The target is a methylated-DNA-[protein]-cysteine S-methyltransferase DNA binding domain-containing protein from Gammaproteobacteria.

Target sequence: MNNTFDRFCLVLSQLPKGYVCSYGHLAKLAGLGGPRQSSQLLKHLPSDSTLPWYRVVNAQGKLADFVGADKQRLLLEAEGITFTSAGYIPRHYFL

Starting antibody Fv, numbered sequentially along each chain: VH: QVQLQQSGAELAKPGASVNLSCKASGYTFTDYDIHWVKQRPGQGLEWIGYIITEVGSASYNQQFKDKATLTADKSSSTAYMQLSRLTYEDSSVYYCARTGGIGWSDGSILAVWGTGTTVTVSS VL: DVLMTQIPLSLPVSLGDQASISCRSSQNLSDSSGSNYLEWYLQKPGQSPKLLIYKASNRASGVPDRFSGSGSGTDFTLKISRVEAEDLGVYYCFQGFHAPKTFGSGTKLEIK

Predicted structure:
């Protein structure tokens, strides 16, 4: 029974280019229990998934410290997002 | 069947530039990142940087940021590295390598290696 | 830069021996989920490197099960349970977590 994961992937696929979503907001959209479950489901995406995992950030607009953070930054910049000098994403890019 | 075919040996003079190619086959080129690695005899392997082939954005080891320029041509499924202002220390074998995964970096990083290109800088 | 120290630098063996190669990093290679971003490659004479192990302990496709990787944090080991002639060459460890990504100095596996 993968209905929760399938719904999560559908919601994730609908995140628009040039915008970001917090882990908590994604959880609300996908009917999850909270931001921790969003993070867990992101981590369980198959290694060949093309879903826009990189459009999910914390509520402060900071990227998580993980192996893919540099790639996440580059992908978001390529979509027109400009990070502040302090390294976080301004609120107007949030859904 | 995944292959990364690199261009042939380069002989160049100090101060010149060379453009190394890495032609991908057997997979969807824009789905995977391409990394570049330098190998000098007796000095081991050095990571140069990578390019996200889908969008053309590159990230570099700081030591190579003024030496190497990474690009990708989607229409020919080819990644390129230009080495500029060559010196004797740039004489090496250069490899491209493809990542093992697409999405989250949960796969391997240097999963499939190219054939290598020898660059020789001499006067 | 993260320093990757391999021991030994040269490992003479007889065919059929067990071989063990150590790799130590100057910084922790674990993310918050416990994944360790360490890879092992074999470079045979005259060839490109080939991936053996990723995330410390996962064998790459087509790699025989006589190769195993273990370790976490800063200390990692590659073991070959029974060395074959095709296993000879230089082994490199690699950390992919910290920028810039860095390699160990290599371990040459060679016949006594």
């Amino acid at each position: 029974m993968n209905n929760t994961f399938d719904r999560f992937c559908l919601v994730l696929s609908q995140l628009p280019k040039g915008y970001v979503c917090s882990y908590g907001h994604l959880a609300k959209l996908a009917g999850l229990g909270g931001p921790r479950q969003s993070s867990q489901l992101l981590k369980h995406l198959p290694s060949d998934s093309t879903l826009p995992w990189y459009r999910v950030v914390n509520a402060q607009g900071k990227l998580a410290d993980f192996v893919g953070a540099d790639k996440q930054r580059l992908l978001l910049e390529a979509e027109g997002i400009t990070f502040t000098s302090a390294g976080y994403i301004p609120r107007h890019y949030f859904l | 069947q995944v292959q990364l075919q690199q261009s042939g040996a380069e002989l160049a003079k100090p101060g010149a530039s060379v453009n190394l190619s890495c032609k991908a086959s057997g997979y969807t080129f824009t789905d995977y990142d391409i990394h570049w690695v330098k190998q000098r005899p007796g000095q081991g392997l050095e990571w140069i940087g990578y390019i996200i082939t889908e969008v053309g954005s590159a990230s570099y080891n700081q030591q190579f940021k003024d030496k190497a320029t990474l690009t990708a041509d989607k229409s020919s499924s080819t990644a390129y590295m230009q080495l500029s202002r060559l010196t004797y220390e740039d004489s090496s074998v250069y490899y491209c390598a493809r990542t093992g995964g697409i999405g989250w970096s949960d796969g391997s990083i240097l999963a499939v290696w190219g054939t290598g290109t020898t660059v020789t800088v001499s006067s | 830069d993260v320093l990757m120290t391999q021991i030994p630098l040269s490992l003479p063996v007889s065919l059929g021996d067990q071989a063990s190669i150590s790799c130590r990093s100057s910084q922790n290679l674990s993310d918050s989920s416990g994944s360790n971003y360490l890879e092992w490659y074999l470079q045979k004479p005259g060839q490109s490197p080939k991936l053996l192990i990723y995330k410390a302990s996962n064998r790459a496709s087509g790699v025989p099960d006589r190769f195993s990787g273990s370790g976490s944090g800063t200390d990692f080991t590659l073991k070959i349970s029974r060395v074959e002639a095709e296993d000879l060459g230089v082994y490199y460890c690699f950390q992919g977590f910290h920028a810039p990504k860095t390699f160990g100095s290599g371990t040459k596996l060679e016949i006594k």

Every verdict on binding here is computed from the interface in a predicted structure, and nothing is measured.

Round 1. What happens when I52S puts serine in heavy-chain CDR-H2?

Prediction: I52S ranks far worse, so the starting design remains the baseline. Heavy-chain Ile52 rests against Lys71, Leu74 and Leu75 on a target helix, whereas the serine variant cannot be placed reliably on the target. A small polar side chain probably leaves this largely nonpolar patch uncovered.

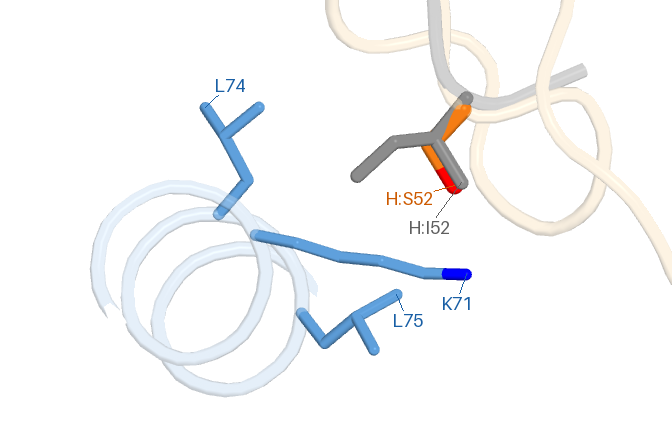
Heavy-chain I52S, with the old side chain gray, the new one orange, and target Lys71, Leu74 and Leu75 blue. These views use one predicted model apiece and draw its polar contacts as dashes; only those that persist from model to model count as bonds in the text.

Round 2. How does Y50H, exchanging one ring for another in heavy-chain CDR-H2, fare?

Prediction: Predicted affinity is far lower with Y50H, and the baseline stands. Heavy-chain Tyr50 hydrogen-bonds to the target's Asp70 and to the backbone of its Lys71. With histidine, no trustworthy binding arrangement emerges. The shorter side chain may be unable to reach those partners.

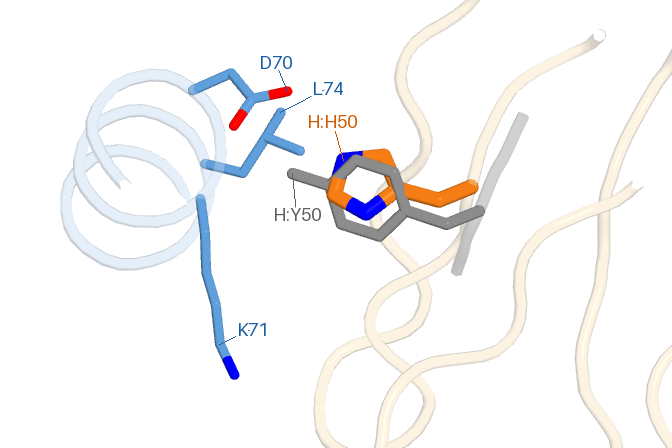
Heavy-chain Y50H beside target Asp70, Lys71 and Leu74.

Round 3. What does S59W do in heavy-chain CDR-H2?

Prediction: S59W ranks worse and is dropped. Heavy-chain Ser59 forms a hydrogen bond with target Asp70. Tryptophan instead lies against target Asp70 and Leu74, and heavy-chain Tyr50 also settles against Asp70. The added packing apparently does not make up for taking a polar partner away from a carboxylate.

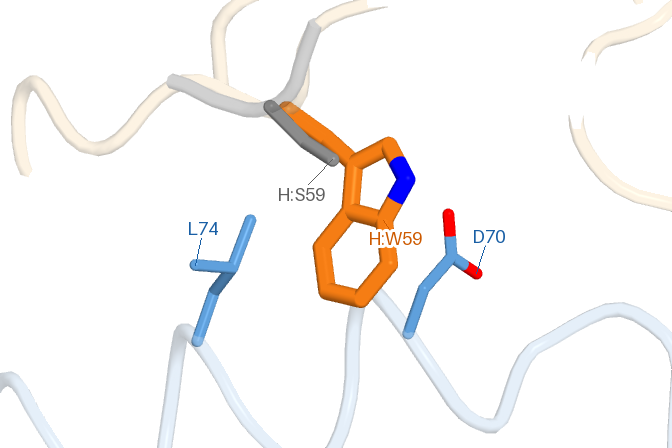
Heavy-chain S59W with target Asp70 and Leu74.

Round 4. In light-chain CDR-L3, how does F97L compare with the baseline?

Prediction: F97L ranks about the same, and phenylalanine stays. Light-chain Phe97 touches Phe66 and Val67 in a target loop, while leucine keeps only Val67. The ring's contact with Phe66 therefore seems dispensable, at least when a hydrophobic side chain remains here.

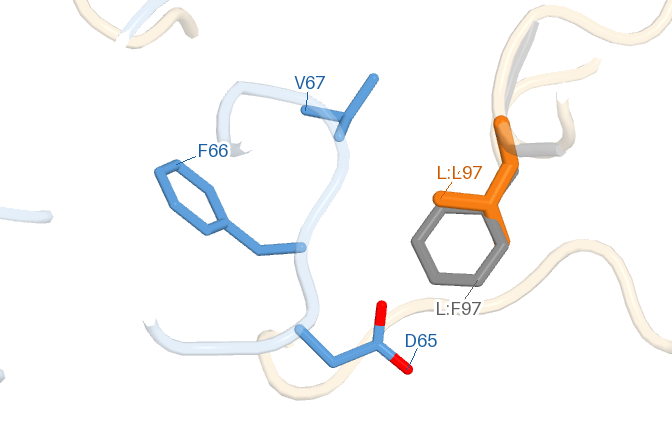
Light-chain F97L near target Asp65, Phe66 and Val67.

Round 5. What follows from I34M in heavy-chain CDR-H1?

Prediction: I34M leaves predicted affinity essentially unchanged and is not kept. Neither isoleucine nor methionine makes lasting contact with the target here, which fits a neutral exchange of hydrophobic residues.

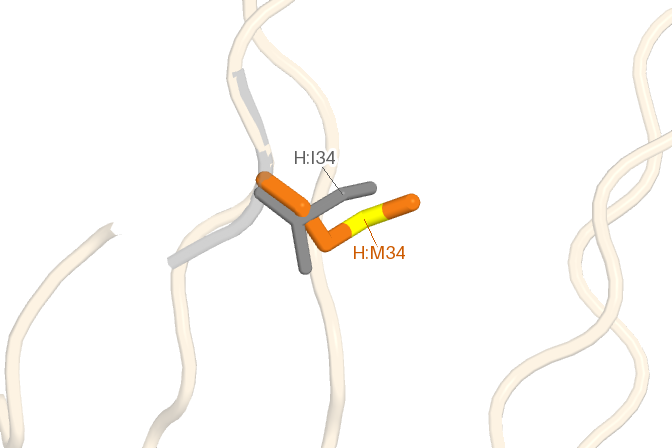
Heavy-chain I34M, with no target residue near enough to draw.

Round 6. Where does V55A, in heavy-chain CDR-H2, rank?

Prediction: V55A comes out level with the baseline, which is retained. Heavy-chain Val55 sits against Leu75 and Ala78 of the target helix, and alanine only grazes them. This packing appears to contribute little, in contrast to that of nearby heavy-chain Ile52.

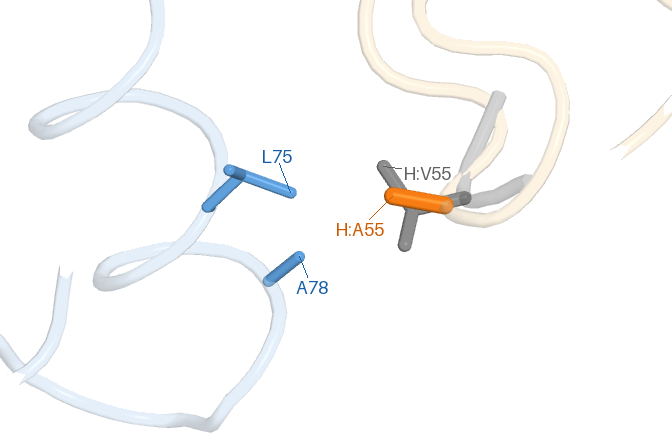
Heavy-chain V55A alongside target Leu75 and Ala78.

Round 7. What is the effect of G103L in heavy-chain CDR-H3?

Prediction: G103L ranks better and becomes the baseline. Heavy-chain Gly103 makes a backbone-to-backbone hydrogen bond with target Ser47. Leucine trades this for packing against target Leu45, Ser47, Ser49 and Trp53. Heavy-chain Trp104 also gains contact with target Gly68, and heavy-chain Asp106 with target Ser47. The new side chain plausibly fills space between the target's loop and its Trp53 that glycine leaves empty.

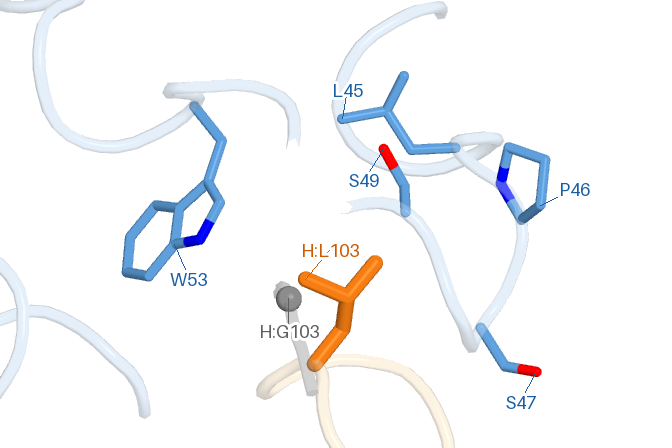
Heavy-chain G103L among target Leu45, Pro46, Ser47, Ser49 and Trp53.

Round 8. How does the design respond to Y50M in heavy-chain CDR-H2?

Prediction: Y50M ranks far worse and is discarded. In the baseline, heavy-chain Tyr50 hydrogen-bonds to target Asp70 and the Lys71 backbone, and leans on Leu74. Methionine merely brushes Leu74. Taken with the histidine result, this suggests that the site needs tyrosine's combination of reach and a hydroxyl group.

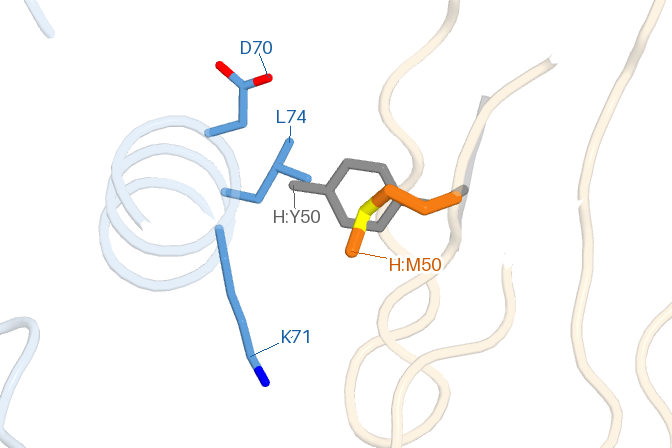
Heavy-chain Y50M with target Asp70, Lys71 and Leu74.

Round 9. What comes of W104D in heavy-chain CDR-H3?

Prediction: With W104D, predicted affinity is lower, so tryptophan stays. Heavy-chain Trp104 spreads over target Trp53, Phe66, Val67 and Gly68, whereas aspartate holds no consistent contact. Heavy-chain Tyr50 also loses its packing against target Leu74, as does heavy-chain Leu103 against target Ser47. A short, charged group is probably a poor match for this broad hydrophobic surface.

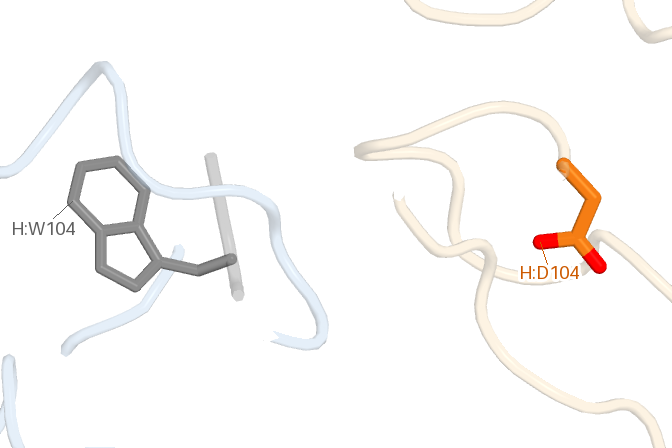
Heavy-chain W104D, with the old binder laid onto the new pose and no target residue close enough to draw.

Round 10. How does I52F, placing an aromatic ring in heavy-chain CDR-H2, turn out?

Prediction: Predicted affinity is far lower for I52F, and the baseline holds. Where heavy-chain Ile52 nestles against target Lys71, Leu74 and Leu75, phenylalanine yields no dependable model of the complex. Since serine also fares badly, the site seems to select for size and shape as well as hydrophobicity.

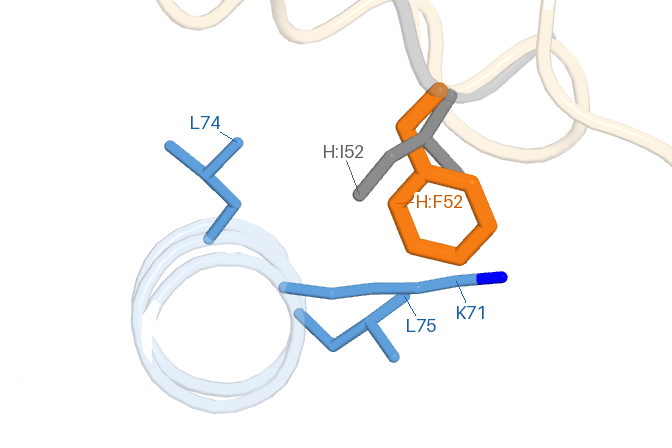
Heavy-chain I52F laid onto the earlier design's pose, with target Lys71, Leu74 and Leu75.

Round 11. What does Y37N in light-chain CDR-L1 do to the ranking?

Prediction: The ranking hardly moves with Y37N, which is not adopted. Light-chain Tyr37 rests on target Val67, which asparagine scarcely reaches. Light-chain Phe97 shifts from target Val67 to Asp65, heavy-chain Ile102 picks up target Ser47, and heavy-chain Trp104 loses target Gly68. Either these shifts offset one another or the tyrosine contact counts for little.

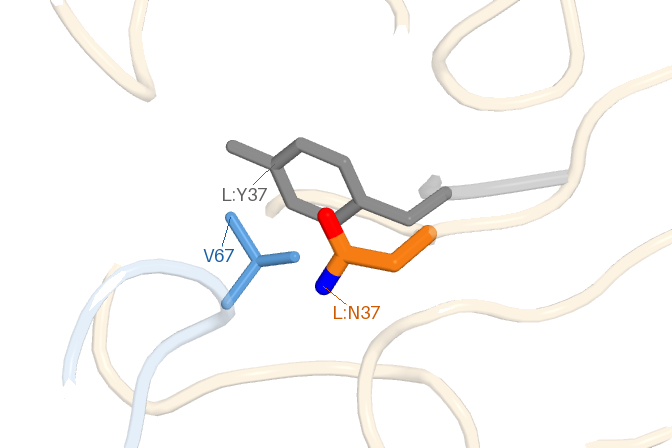
Light-chain Y37N next to target Val67.

Round 12. What happens when I102K brings a positive charge into heavy-chain CDR-H3?

Prediction: Predicted affinity is higher with I102K, and it joins G103L in the baseline. Isoleucine and lysine both lie against target Asp48, so the contacts alone do not explain the gain. General attraction between lysine and the acidic Asp48 is a possible reason, although no salt bridge appears.

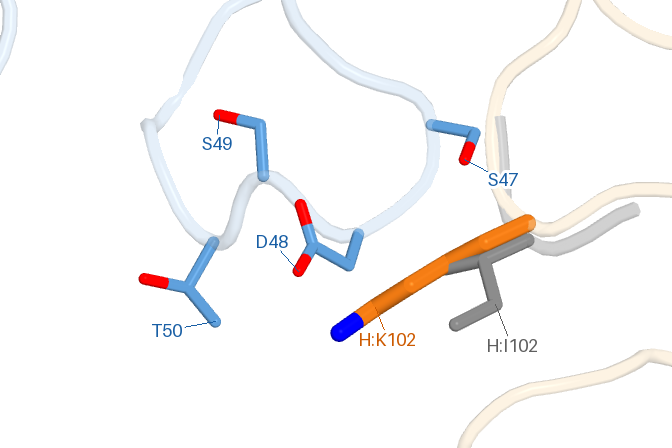
Heavy-chain I102K beside target Ser47, Asp48, Ser49 and Thr50.

Round 13. How does S105K, further along heavy-chain CDR-H3, compare?

Prediction: S105K ranks better and is carried forward. Heavy-chain Ser105 only skims target Lys43. Lysine lies along target Lys43 and Leu45 and hydrogen-bonds to their backbone. Heavy-chain Trp104 gains target Leu42, while heavy-chain Leu103 gives up target Leu45 and Ser47. The long side chain probably delivers its amine to carbonyl oxygens exposed where a target helix ends, which would explain how one lysine can be welcome beside another.

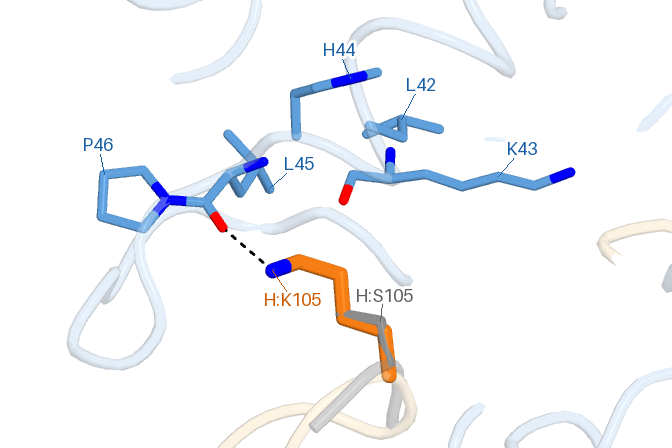
Heavy-chain S105K with target Leu42, Lys43, His44, Leu45 and Pro46.

Round 14. What is the result of S57L in heavy-chain CDR-H2?

Prediction: The S57L variant ranks worse and is set aside. Heavy-chain Ser57 sits against target Leu74. Leucine meets target Ala78 instead, and heavy-chain Tyr50 loses its own contact with Leu74. The extra bulk may disturb the close fit around Leu74, even though a hydrophobic neighbour looks chemically suitable.

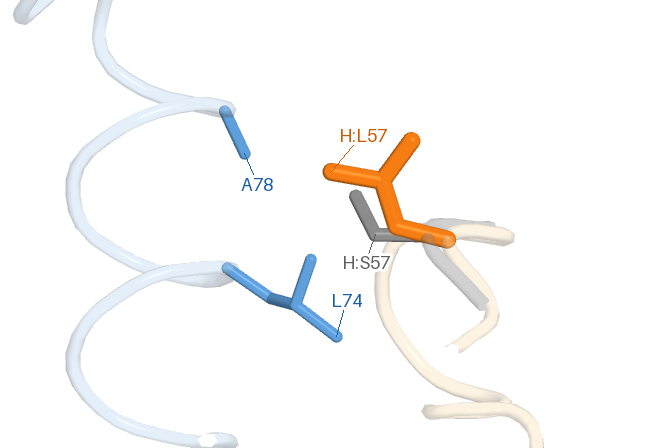
Heavy-chain S57L near target Leu74 and Ala78.

Round 15. How does S35D, adding a negative charge to light-chain CDR-L1, fare?

Prediction: S35D makes no clear difference to predicted affinity, and the baseline is unchanged. Neither serine nor aspartate engages the target consistently, so the charge presumably has little to attract or repel across the interface.

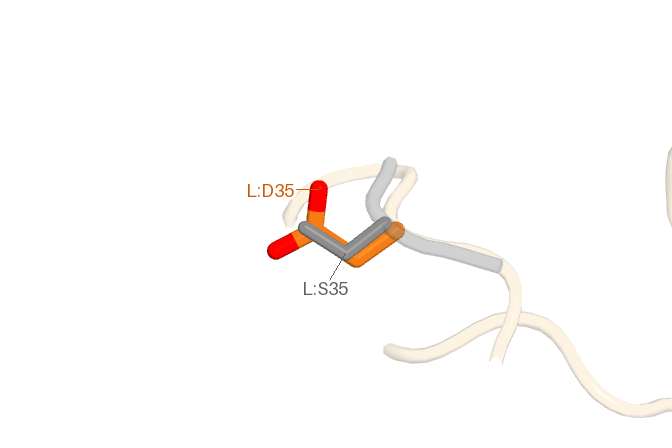
Light-chain S35D, with no target residue within drawing range.

Round 16. What does D33E, lengthening an acidic side chain in heavy-chain CDR-H1, do?

Prediction: D33E gives lower predicted affinity, so aspartate stays. Both acids form a salt bridge with target Lys71, and glutamate adds packing against it. The backbone of heavy-chain Lys102 gains hydrogen bonds to target Ser47 and Lys71, and heavy-chain Leu103 regains target Leu45. However, heavy-chain Lys105 stops packing against target Lys43 and Leu45, and heavy-chain Asp106 loses target Ser47. The longer acid may nudge CDR-H3 into a less favorable position, though these mixed shifts do not settle the cause.

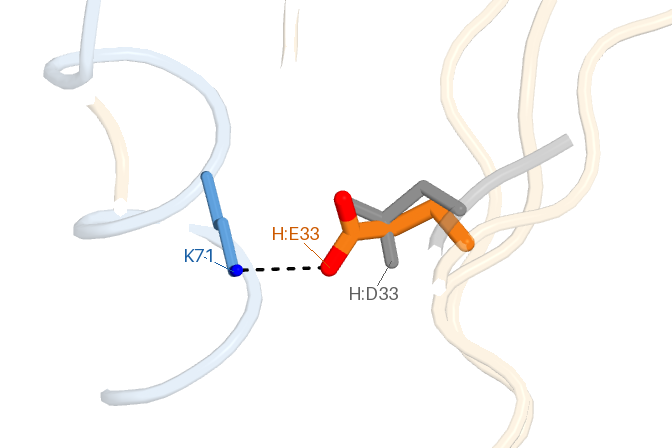
Heavy-chain D33E with target Lys71.

Round 17. Where does V55R in heavy-chain CDR-H2 leave the design?

Prediction: V55R ranks roughly even with the baseline and is not taken up. Heavy-chain Val55 touches target Leu75 and Ala78. Arginine keeps Leu75, hydrogen-bonds to target Tyr54 and forms a salt bridge with target Glu79. These bonds may only repay the cost of ordering a flexible side chain and stripping away its water. As with alanine, the position appears tolerant.

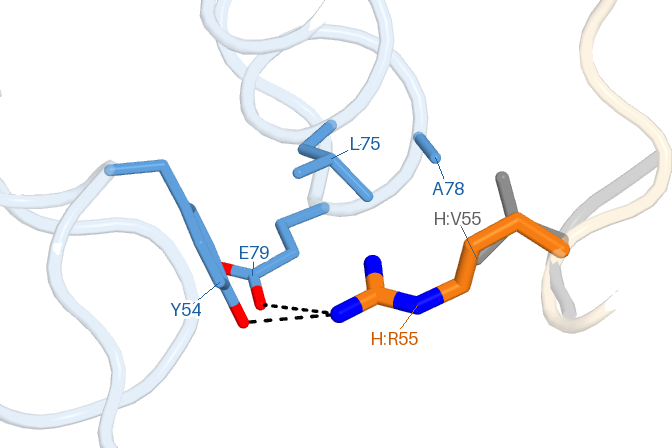
Heavy-chain V55R among target Tyr54, Leu75, Ala78 and Glu79.

Round 18. What is the effect of F97W in light-chain CDR-L3?

Prediction: Predicted affinity holds steady with F97W, and phenylalanine is retained. Both rings lie against target Phe66 and Val67, so the larger one finds no new partner. Together with the leucine result, this suggests that several hydrophobic side chains serve about equally here.

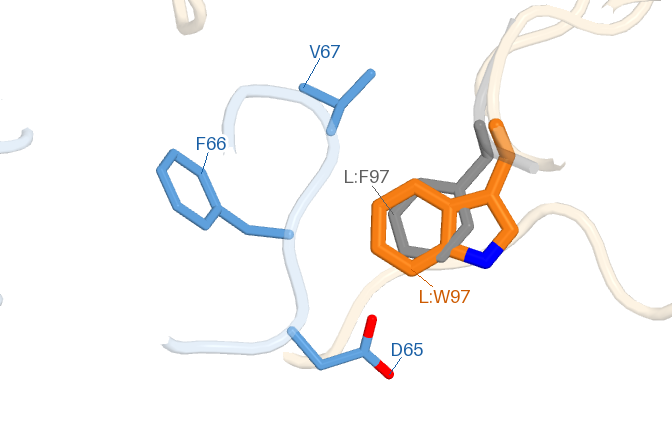
Light-chain F97W beside target Asp65, Phe66 and Val67.

The best design overall carries the heavy-chain changes I102K/G103L/S105K, all in CDR-H3. It ranks far better than the start, and its interface is predicted with confidence.

Final sequence: VH: QVQLQQSGAELAKPGASVNLSCKASGYTFTDYDIHWVKQRPGQGLEWIGYIITEVGSASYNQQFKDKATLTADKSSSTAYMQLSRLTYEDSSVYYCARTGGKLWKDGSILAVWGTGTTVTVSS VL: DVLMTQIPLSLPVSLGDQASISCRSSQNLSDSSGSNYLEWYLQKPGQSPKLLIYKASNRASGVPDRFSGSGSGTDFTLKISRVEAEDLGVYYCFQGFHAPKTFGSGTKLEIK

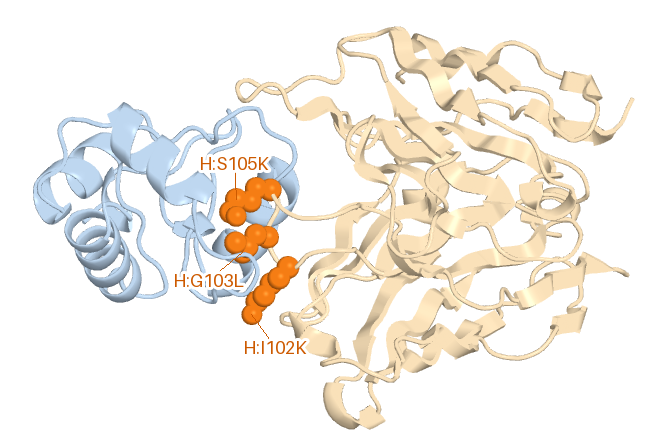
The whole final complex, with the target pale blue, the binder pale orange and the side chains that differ from the start as orange spheres.

What does this target want from a binder? Along the target helix bearing Asp70, Lys71, Leu74 and Leu75, the predictions favor a precise fit from the heavy chain: the short acid Asp33 for the salt bridge, the hydroxyl-bearing Tyr50 and Ser59 for hydrogen bonds, the branched, hydrophobic Ile52 for packing, and a small residue such as Ser57. Tyr50 and Ile52 are the most sensitive of the positions tried.

In heavy-chain CDR-H3, the predictions favor a large aromatic, Trp104, over the target's Leu42, Trp53, Phe66 and Val67, and a long hydrogen-bond donor, Lys105, for the backbone of target Lys43 and Leu45. They also prefer lysine at heavy-chain position 102 and leucine at 103, although neither is among the steady contacts of the final model.

The changes to avoid, by these predictions, are all in the heavy chain: replacing Tyr50, shrinking or enlarging Ile52, adding bulk at Ser57 or Ser59, lengthening Asp33, and putting an acid in place of Trp104. Heavy-chain positions 34 and 55 and light-chain positions 35, 37 and 97 tolerate the changes tried, with no gain in predicted affinity even where new contacts form.